The binder, a nanobody, covers a largely hydrophobic face of a helix, a neighbouring loop and a short stretch of strand on a DUF6968 domain-containing protein from Niastella. All structures and effects described here are predictions from models, without experimental testing.

Target sequence: MRTYIAERTLYLKNADEEVKEVNLGIGQPYYREEGNWACPIQLIGLFENLSDVPGEDSFQALMLAQNLARTLLNALVEKGWSVYCFEDKEVDVDTLFKVGI

Starting nanobody: QVQLQESGGGLVQAGGSLRLSCAASGNISSIFAMGWYRQAPGKERELVASIISSGLAIYADSVKGRFTISRDNAKNTVYLQMNSLKPEDTAVYYCAAVQDILEWIDIYDPDSVKYWGQGTQVTVSS

The two are predicted to dock like this:
């Protein structure tokens, strides 16, 4: 629906050999008439119809959208899912979001 | 323990609107998300919408653009504004509360729900 400024495909696998393809997208923050900002997010494969992430300014909305994606993926890892950038390359979620500390 | 109290159901003509309310009481600090599910006769209970305290929401495909979930954090109350109602929206609507993010990521599965309300009937006639 929206134009995303960053996108990434991930593959999630659990112990029962179930696989989910997850399309992560972060959109351009925008100002809303309610007087705050919002950042579009997608996690297709997990949630189909997420509302945009609200924030007090464009920077905060963007950072909260990124943090939401990270937090949700970490919850899936806690439930026994492994995250892959390719079908055979497992990655650590926090490393995925914090390249080059 | 958490108690959920629904109100606002009823009979409405197709194209009309209703607003459901659900107030939470008890140990409300243990609630991560609140929302609405519905169950039509002969059907399984299905997600309608869910909202977390920040205002982030999820909607079922069948209601997106017609229903809006909102939350009053001071009153621990969630609302479901239902516009452009259709006969297929006829169901018992249940308020639901989910305890943590681990359950919320499985929100499409009603087994993820920790607390249920008693349900309120919504009937949409043509």
């Amino acid at each position: 629906m929206r134009t995303y400024i960053a996108e990434r495909t991930l593959y999630l696998k659990n112990a029962d050999e179930e696989v989910k393809e997850v399309n992560l997208g972060i959109g351009q923050p925008y100002y809303r008439e309610e007087g705050n900002w919002a950042c579009p997010i997608q996690l297709i494969g997990l949630f189909e119809n997420l509302s945009d992430v609200p924030g007090e300014d464009s920077f905060q909305a963007l950072m909260l959208a990124q943090n939401l994606a990270r937090t949700l993926l970490n919850a899936l890892v806690e439930k026994g899912w492994s995250v892959y950038c390719f079908e055979d390359k497992e990655v650590d979620v926090d490393t995925l979001f914090k390249v080059g500390i | 323990q958490v108690q959920l109290q629904e109100s606002g159901g009823g009979l409405v003509q197709a194209g009309g609107s209703l607003r459901l309310s659900c107030a939470a009481s008890g140990n409300i600090s243990s609630i991560f998300a609140m929302g609405w599910y519905r169950q039509a006769p002969g059907k399984e209970r299905e997600l309608v919408a869910s909202i977390i305290s920040s205002g982030l929401a999820i909607y079922a495909d069948s209601v997106k653009g017609r229903f809006t979930i909102s939350r009053d954090n001071a009153k621990n109350t969630v609302y479901l504004q239902m516009n452009s109602l259709k006969p297929e929206d006829t169901a018992v609507y249940y308020c639901a509360a989910v305890q943590d993010i681990l359950e919320w990521i499985d929100i499409y599965d009603p087994d993820s729900v920790k607390y249920w309300g008693q349900g309120t009937q919504v009937t949409v006639s043509s």

Numbering is sequential along each chain rather than by an antibody scheme, and every replacement is in the binder. Initially, CDR2 runs along the target loop at F47–S51, while CDR3 spans F47 and the target helix from T71 to K79.

## Trial 1: I101F

In CDR3, I101 rests against T71, L72 and A75 of the target helix. Phenylalanine here is predicted to impair binding. It meets the same residues, but binder W104 loses target L72, suggesting that the ring crowds its neighbour.

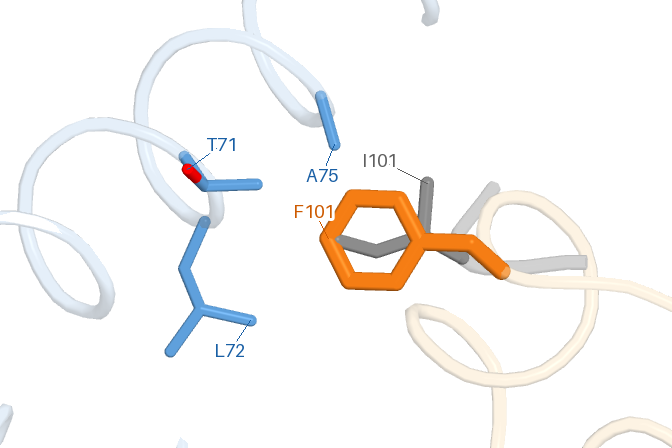
I101F beside target T71, L72 and A75, with the old side chain gray, the new one orange and target residues blue. Throughout, dashed lines are the polar contacts of just the one model drawn; the description keeps to bonds found in a majority of the models.

## Trial 2: I105V

I105 of CDR3 contacts target F47, A75, L76 and K79. Shortening it to valine is predicted to improve binding, and this variant becomes the current lead. Valine retains only F47 and L76; a smaller hydrophobic group may fit more comfortably between loop and helix.

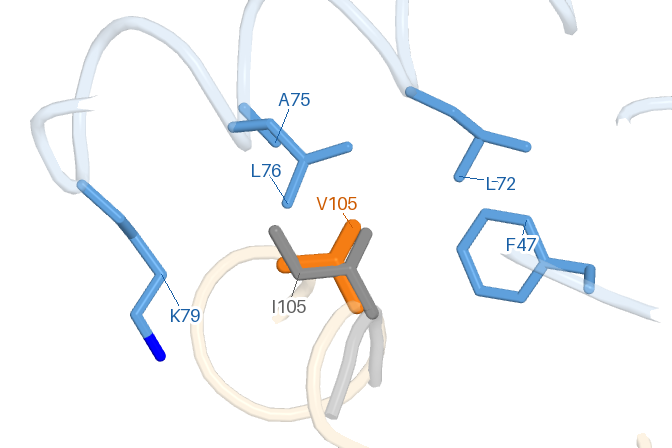
I105V with target F47, L72, A75, L76 and K79.

## Trial 3: F32Y

F32, in CDR1, has no persistent target contact. The replacement is predicted to be neutral and is not kept. Tyrosine also stays clear of the target, although binder L56 gains target S51 and binder V105 gains target L72.

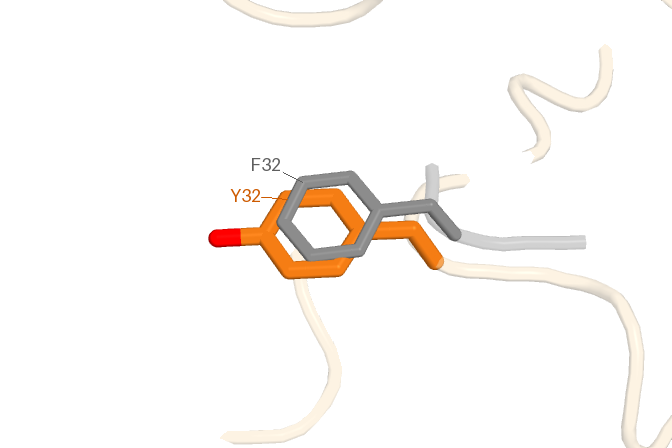
F32Y, with no target residue near enough to show.

## Trial 4: K114Q

K114 lies in CDR3, outside the interface. Removing its charge is predicted to leave binding unchanged, so the current lead stands. Glutamine likewise makes no lasting contact.

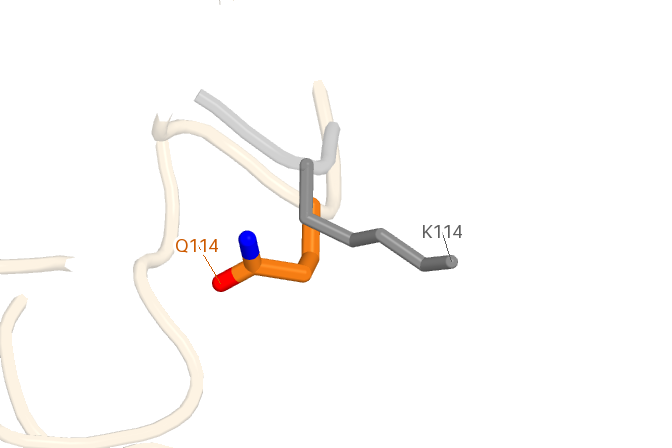
K114Q, with no target residue in range.

## Trial 5: Y59R

Y59 of CDR2 hydrogen-bonds through its backbone to target N49. Arginine is predicted to be neutral and is not adopted. The bonding persists, as expected for a main-chain interaction.

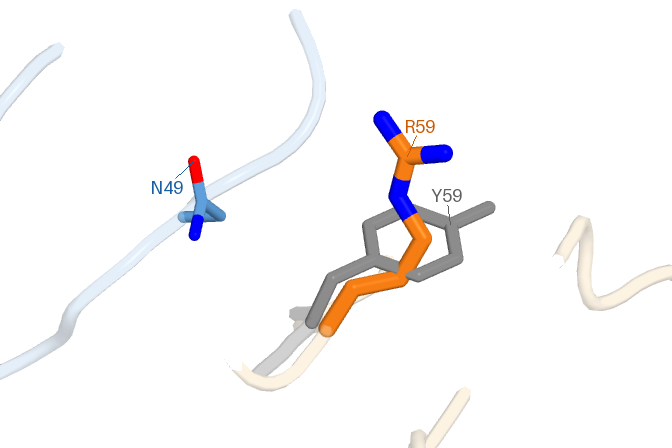
Y59R beside target N49.

## Trial 6: L56I/E103Q/W104M/D106Y

L56 in CDR2 touches target L68. In CDR3, E103 grazes target K79, W104 contacts target L72, and D106 forms a salt bridge with K79. The combination is predicted to be strongly deleterious and is discarded. No reliable binding arrangement emerges. Losing the acidic groups near K79 or the large tryptophan ring could contribute, but the effects cannot be separated.

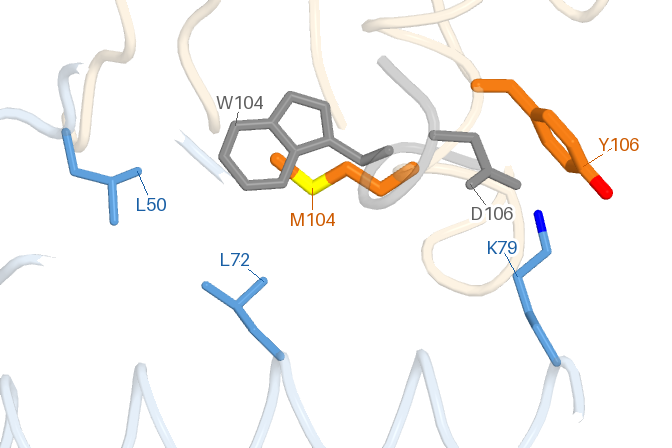
W104M/D106Y, superposed on the earlier design's pose, with target L50, L72 and K79.

## Trial 7: I58L/Y59N/L102P/Y108W

In CDR2, I58 contacts target F47 and L50, and Y59 bonds to target N49. In CDR3, L102 lies against target A75, E78 and K79, while Y108 touches target F47 and hydrogen-bonds to the target's E48 backbone. Together the replacements are predicted to impair binding, and the set is dropped.

L58 adds target N49 and N59 keeps the backbone bonding, but P102 retains only K79 and W108 merely brushes target L46. Binder I101 also loses target L72. Reduced CDR3 coverage may outweigh the gains.

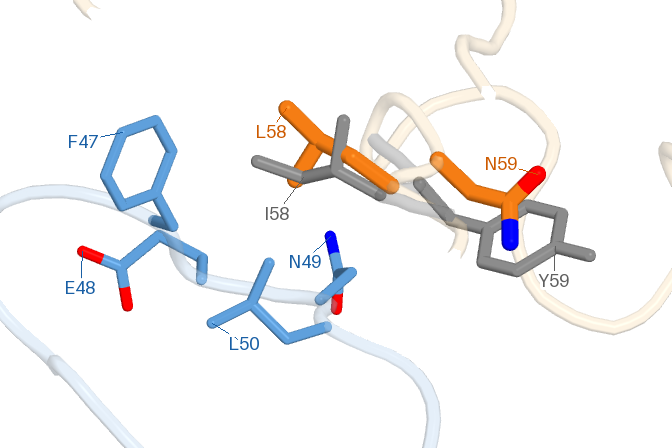
I58L/Y59N with target F47, E48, N49 and L50.

## Trial 8: Y59S

This trial returns to Y59 and its backbone bonding to target N49. No appreciable change in binding is predicted, and tyrosine stays. Serine still bonds to N49, while its backbone-to-backbone pairing shifts to target E48. The aromatic ring appears dispensable.

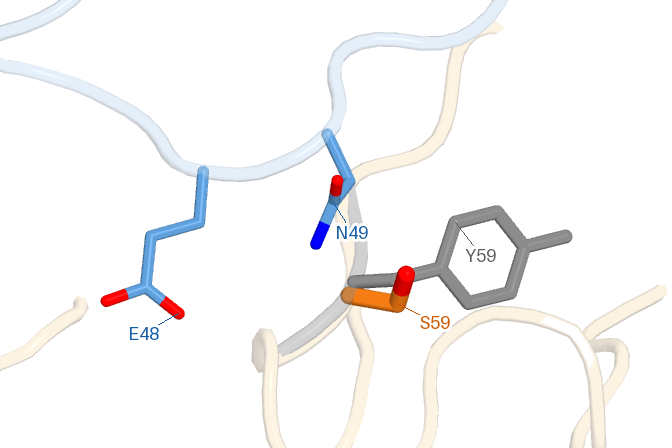
Y59S beside target E48 and N49.

## Trial 9: I58L

I58, which contacts target F47 and L50, is now replaced alone. Leucine is predicted to be beneficial and enters the current lead. It also reaches target N49, while binder W104 gains target F47 and binder V105 gains target A75. Moving the side-chain branch outward may let both CDRs settle more closely. The loss in trial 7 therefore probably involved the accompanying replacements.

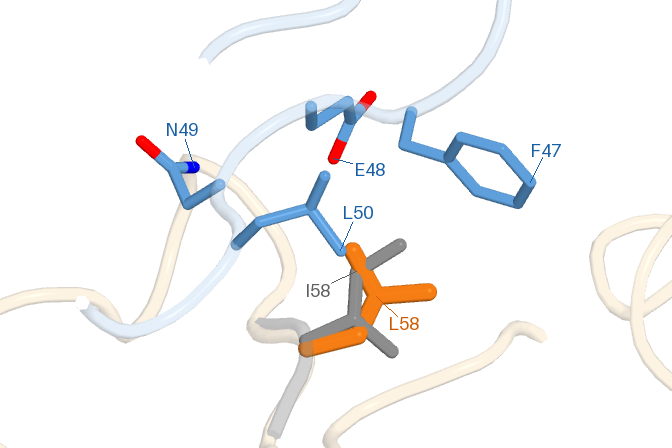
I58L with target F47, E48, N49 and L50.

## Trial 10: A57T

A57 in CDR2 pairs its backbone with that of target S51. Threonine is predicted to impair binding and is rejected. The hydrogen bonding is preserved, so the contacts leave this result unexplained.

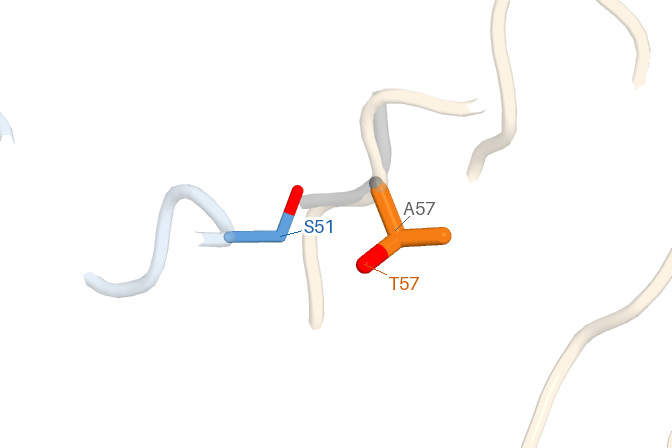
A57T beside target S51.

## Trial 11: L58I/L102V/D106P/Y108V

L58 contacts target F47, N49 and L50; L102 covers target A75, E78 and K79; D106 pairs with K79; and Y108 meets target F47 and E48. This set is predicted to impair binding severely and is not retained. The binder can no longer be placed with confidence. Reversing I58L, removing the salt-bridging acid and constraining CDR3 with proline are all plausible contributors.

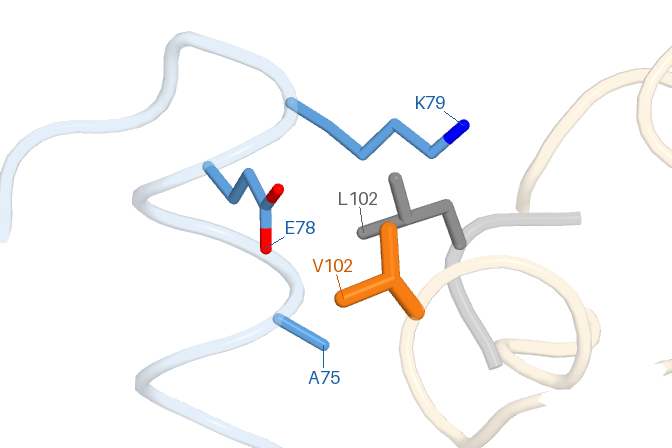
L102V with target A75, E78 and K79.

## Trial 12: Y108F

Y108 lies against target F47 and E48 and hydrogen-bonds to the E48 backbone. Deleting its hydroxyl is predicted to be neutral, leaving the current lead in place. F108 only skims target L46 and F47. Binder framework residue D61 also loses its contacts with E48, and relief of repulsion between these acids may offset the lost interactions.

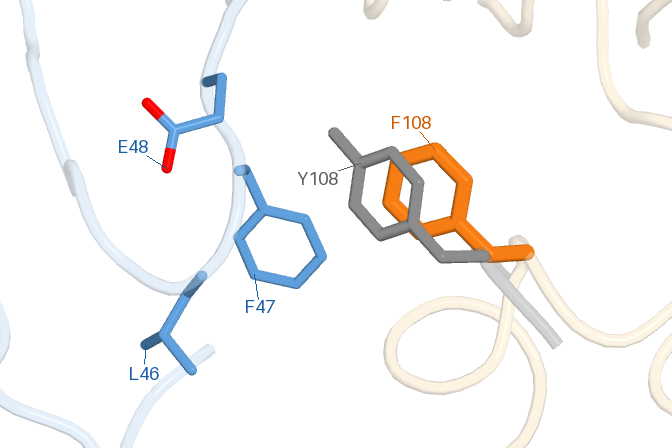
Y108F with target L46, F47 and E48.

## Trial 13: L56Y/A57L/Y59A/L102N

L56 touches target L68, A57 and Y59 bond to target S51 and N49 respectively, and L102 covers target A75, E78 and K79. The prediction is strongly deleterious, and none of the replacements is carried forward.

Y56 additionally reaches target V53 and P54, L57 leans on S51, and N102 hydrogen-bonds to E78 but leaves A75. However, A59 loses the backbone-to-backbone pairing with N49, and binder L58 loses target F47 and N49. The new contacts may come at the expense of CDR2's fit along the loop.

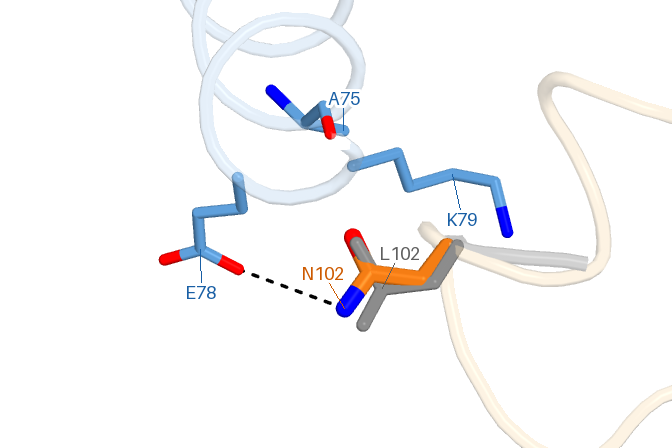
L102N with target A75, E78 and K79.

## Trial 14: G55Q/L56N/L58F/I101A

G55 in CDR2 grazes target S51, L56 touches target L68, L58 lies along target F47, N49 and L50, and I101 meets target T71, L72 and A75. These replacements are predicted to impair binding greatly and are set aside.

Q55 reaches target P54, N56 exchanges L68 for target V53, F58 keeps leucine's partners, and A101 scarcely reaches the helix. Binder Y59 loses its backbone pairing with target N49, again suggesting a displaced CDR2, though no single cause is isolated.

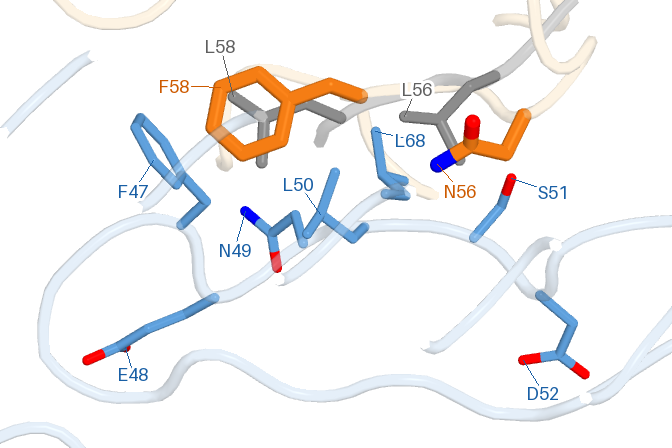
L58F/L56N with the target's F47–D52 segment and L68.

## Trial 15: I28V/S54E/Y108F/K114Q

I28 in CDR1, S54 in CDR2 and K114 make no persistent target contact, whereas Y108 meets target F47 and E48. The combination is predicted to improve binding and becomes the current lead.

E54 and binder I52 now contact target L68, and binder L56 gains target L50. V28, F108 and Q114 sit outside the interface, and binder D61 again loses its contacts with target E48. Since Y108F and K114Q are each predicted to be neutral alone, S54E is a plausible contributor, but it is never tried separately.

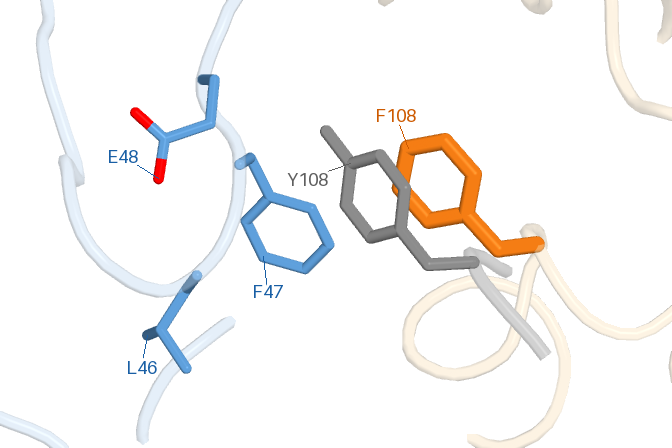
Y108F with target L46, F47 and E48.

## Trial 16: V105T

V105 sits against target F47 and L76. Threonine, similar in shape but polar, is predicted to be strongly deleterious, so valine stays. The binder adopts a different pose, with T105 only brushing target L50. A hydroxyl is probably costly to bury in the original hydrophobic site.

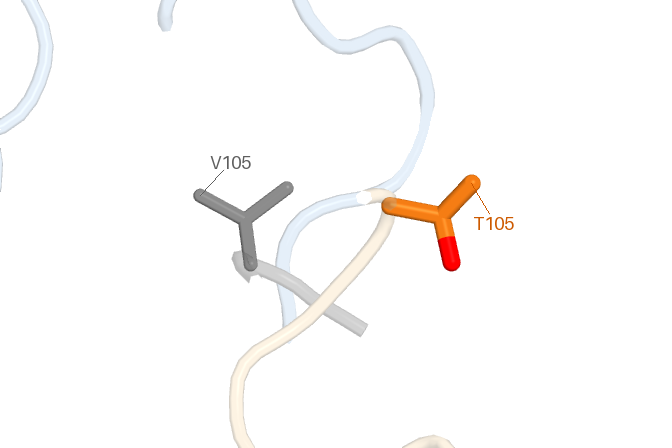
V105T, with the old binder superposed on the variant's pose and no target residue near enough to show.

## Trial 17: I101A

I101 contacts target T71, L72 and A75. Truncation to alanine is predicted to be neutral and is not kept. A101 just grazes T71 and A75, and binder L102 loses target A75 and its hydrogen bond to target K79. Binder V105 gains L72 and A75, and binder L56 gains target V53, which may compensate. Considered with I101F, this position seems to tolerate less bulk better than more.

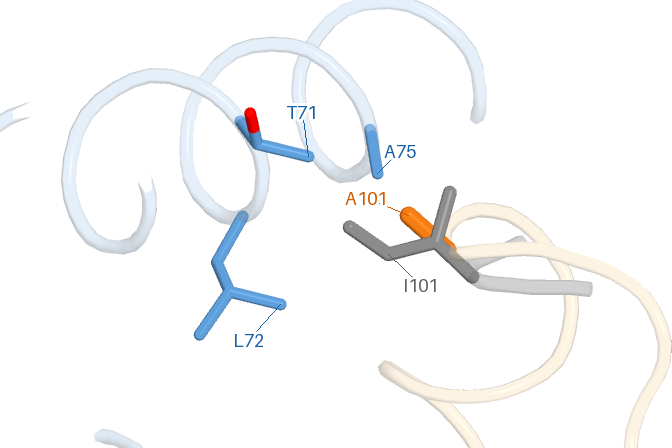
I101A with target T71, L72 and A75.

## The final design and what the target favors

The best design overall comes from trial 15 and carries I28V/S54E/I58L/I105V/Y108F/K114Q. It has a confidently modelled interface and is predicted to bind far better than the starting nanobody.

Final sequence: QVQLQESGGGLVQAGGSLRLSCAASGNVSSIFAMGWYRQAPGKERELVASIISEGLALYADSVKGRFTISRDNAKNTVYLQMNSLKPEDTAVYYCAAVQDILEWVDIFDPDSVQYWGQGTQVTVSS

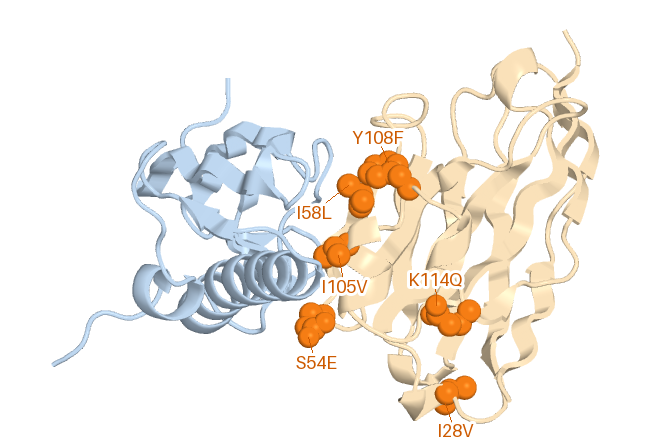
The final complex, with the target pale blue, the binder pale orange and side chains differing from the start as orange spheres.

The predictions favor well-fitted aliphatic side chains around target F47: leucine at binder position 58, which also covers target L50, and valine at 105, which also meets target L76. The backbones of binder residues 57 and 59 hold target S51 and N49, supported at N49 by framework D61 and K64. Alanine is preferred to threonine at 57, whereas 59 accepts varied side chains.

On the target helix, binder I52, E54 and L56 gather around L68, binder I101, L102 and W104 cover the face from T71 to K79, and binder D106 supplies a salt bridge to K79. Of these, only position 101 is varied alone, so the others' individual requirements remain uncertain. Conservative changes at binder positions 32, 108 and 114 matter little on their own. The predictions disfavor a polar group at 105, an aromatic ring at 101, and combined replacements that loosen CDR2's backbone pairing or strip CDR3 of its hydrophobic and acidic contacts.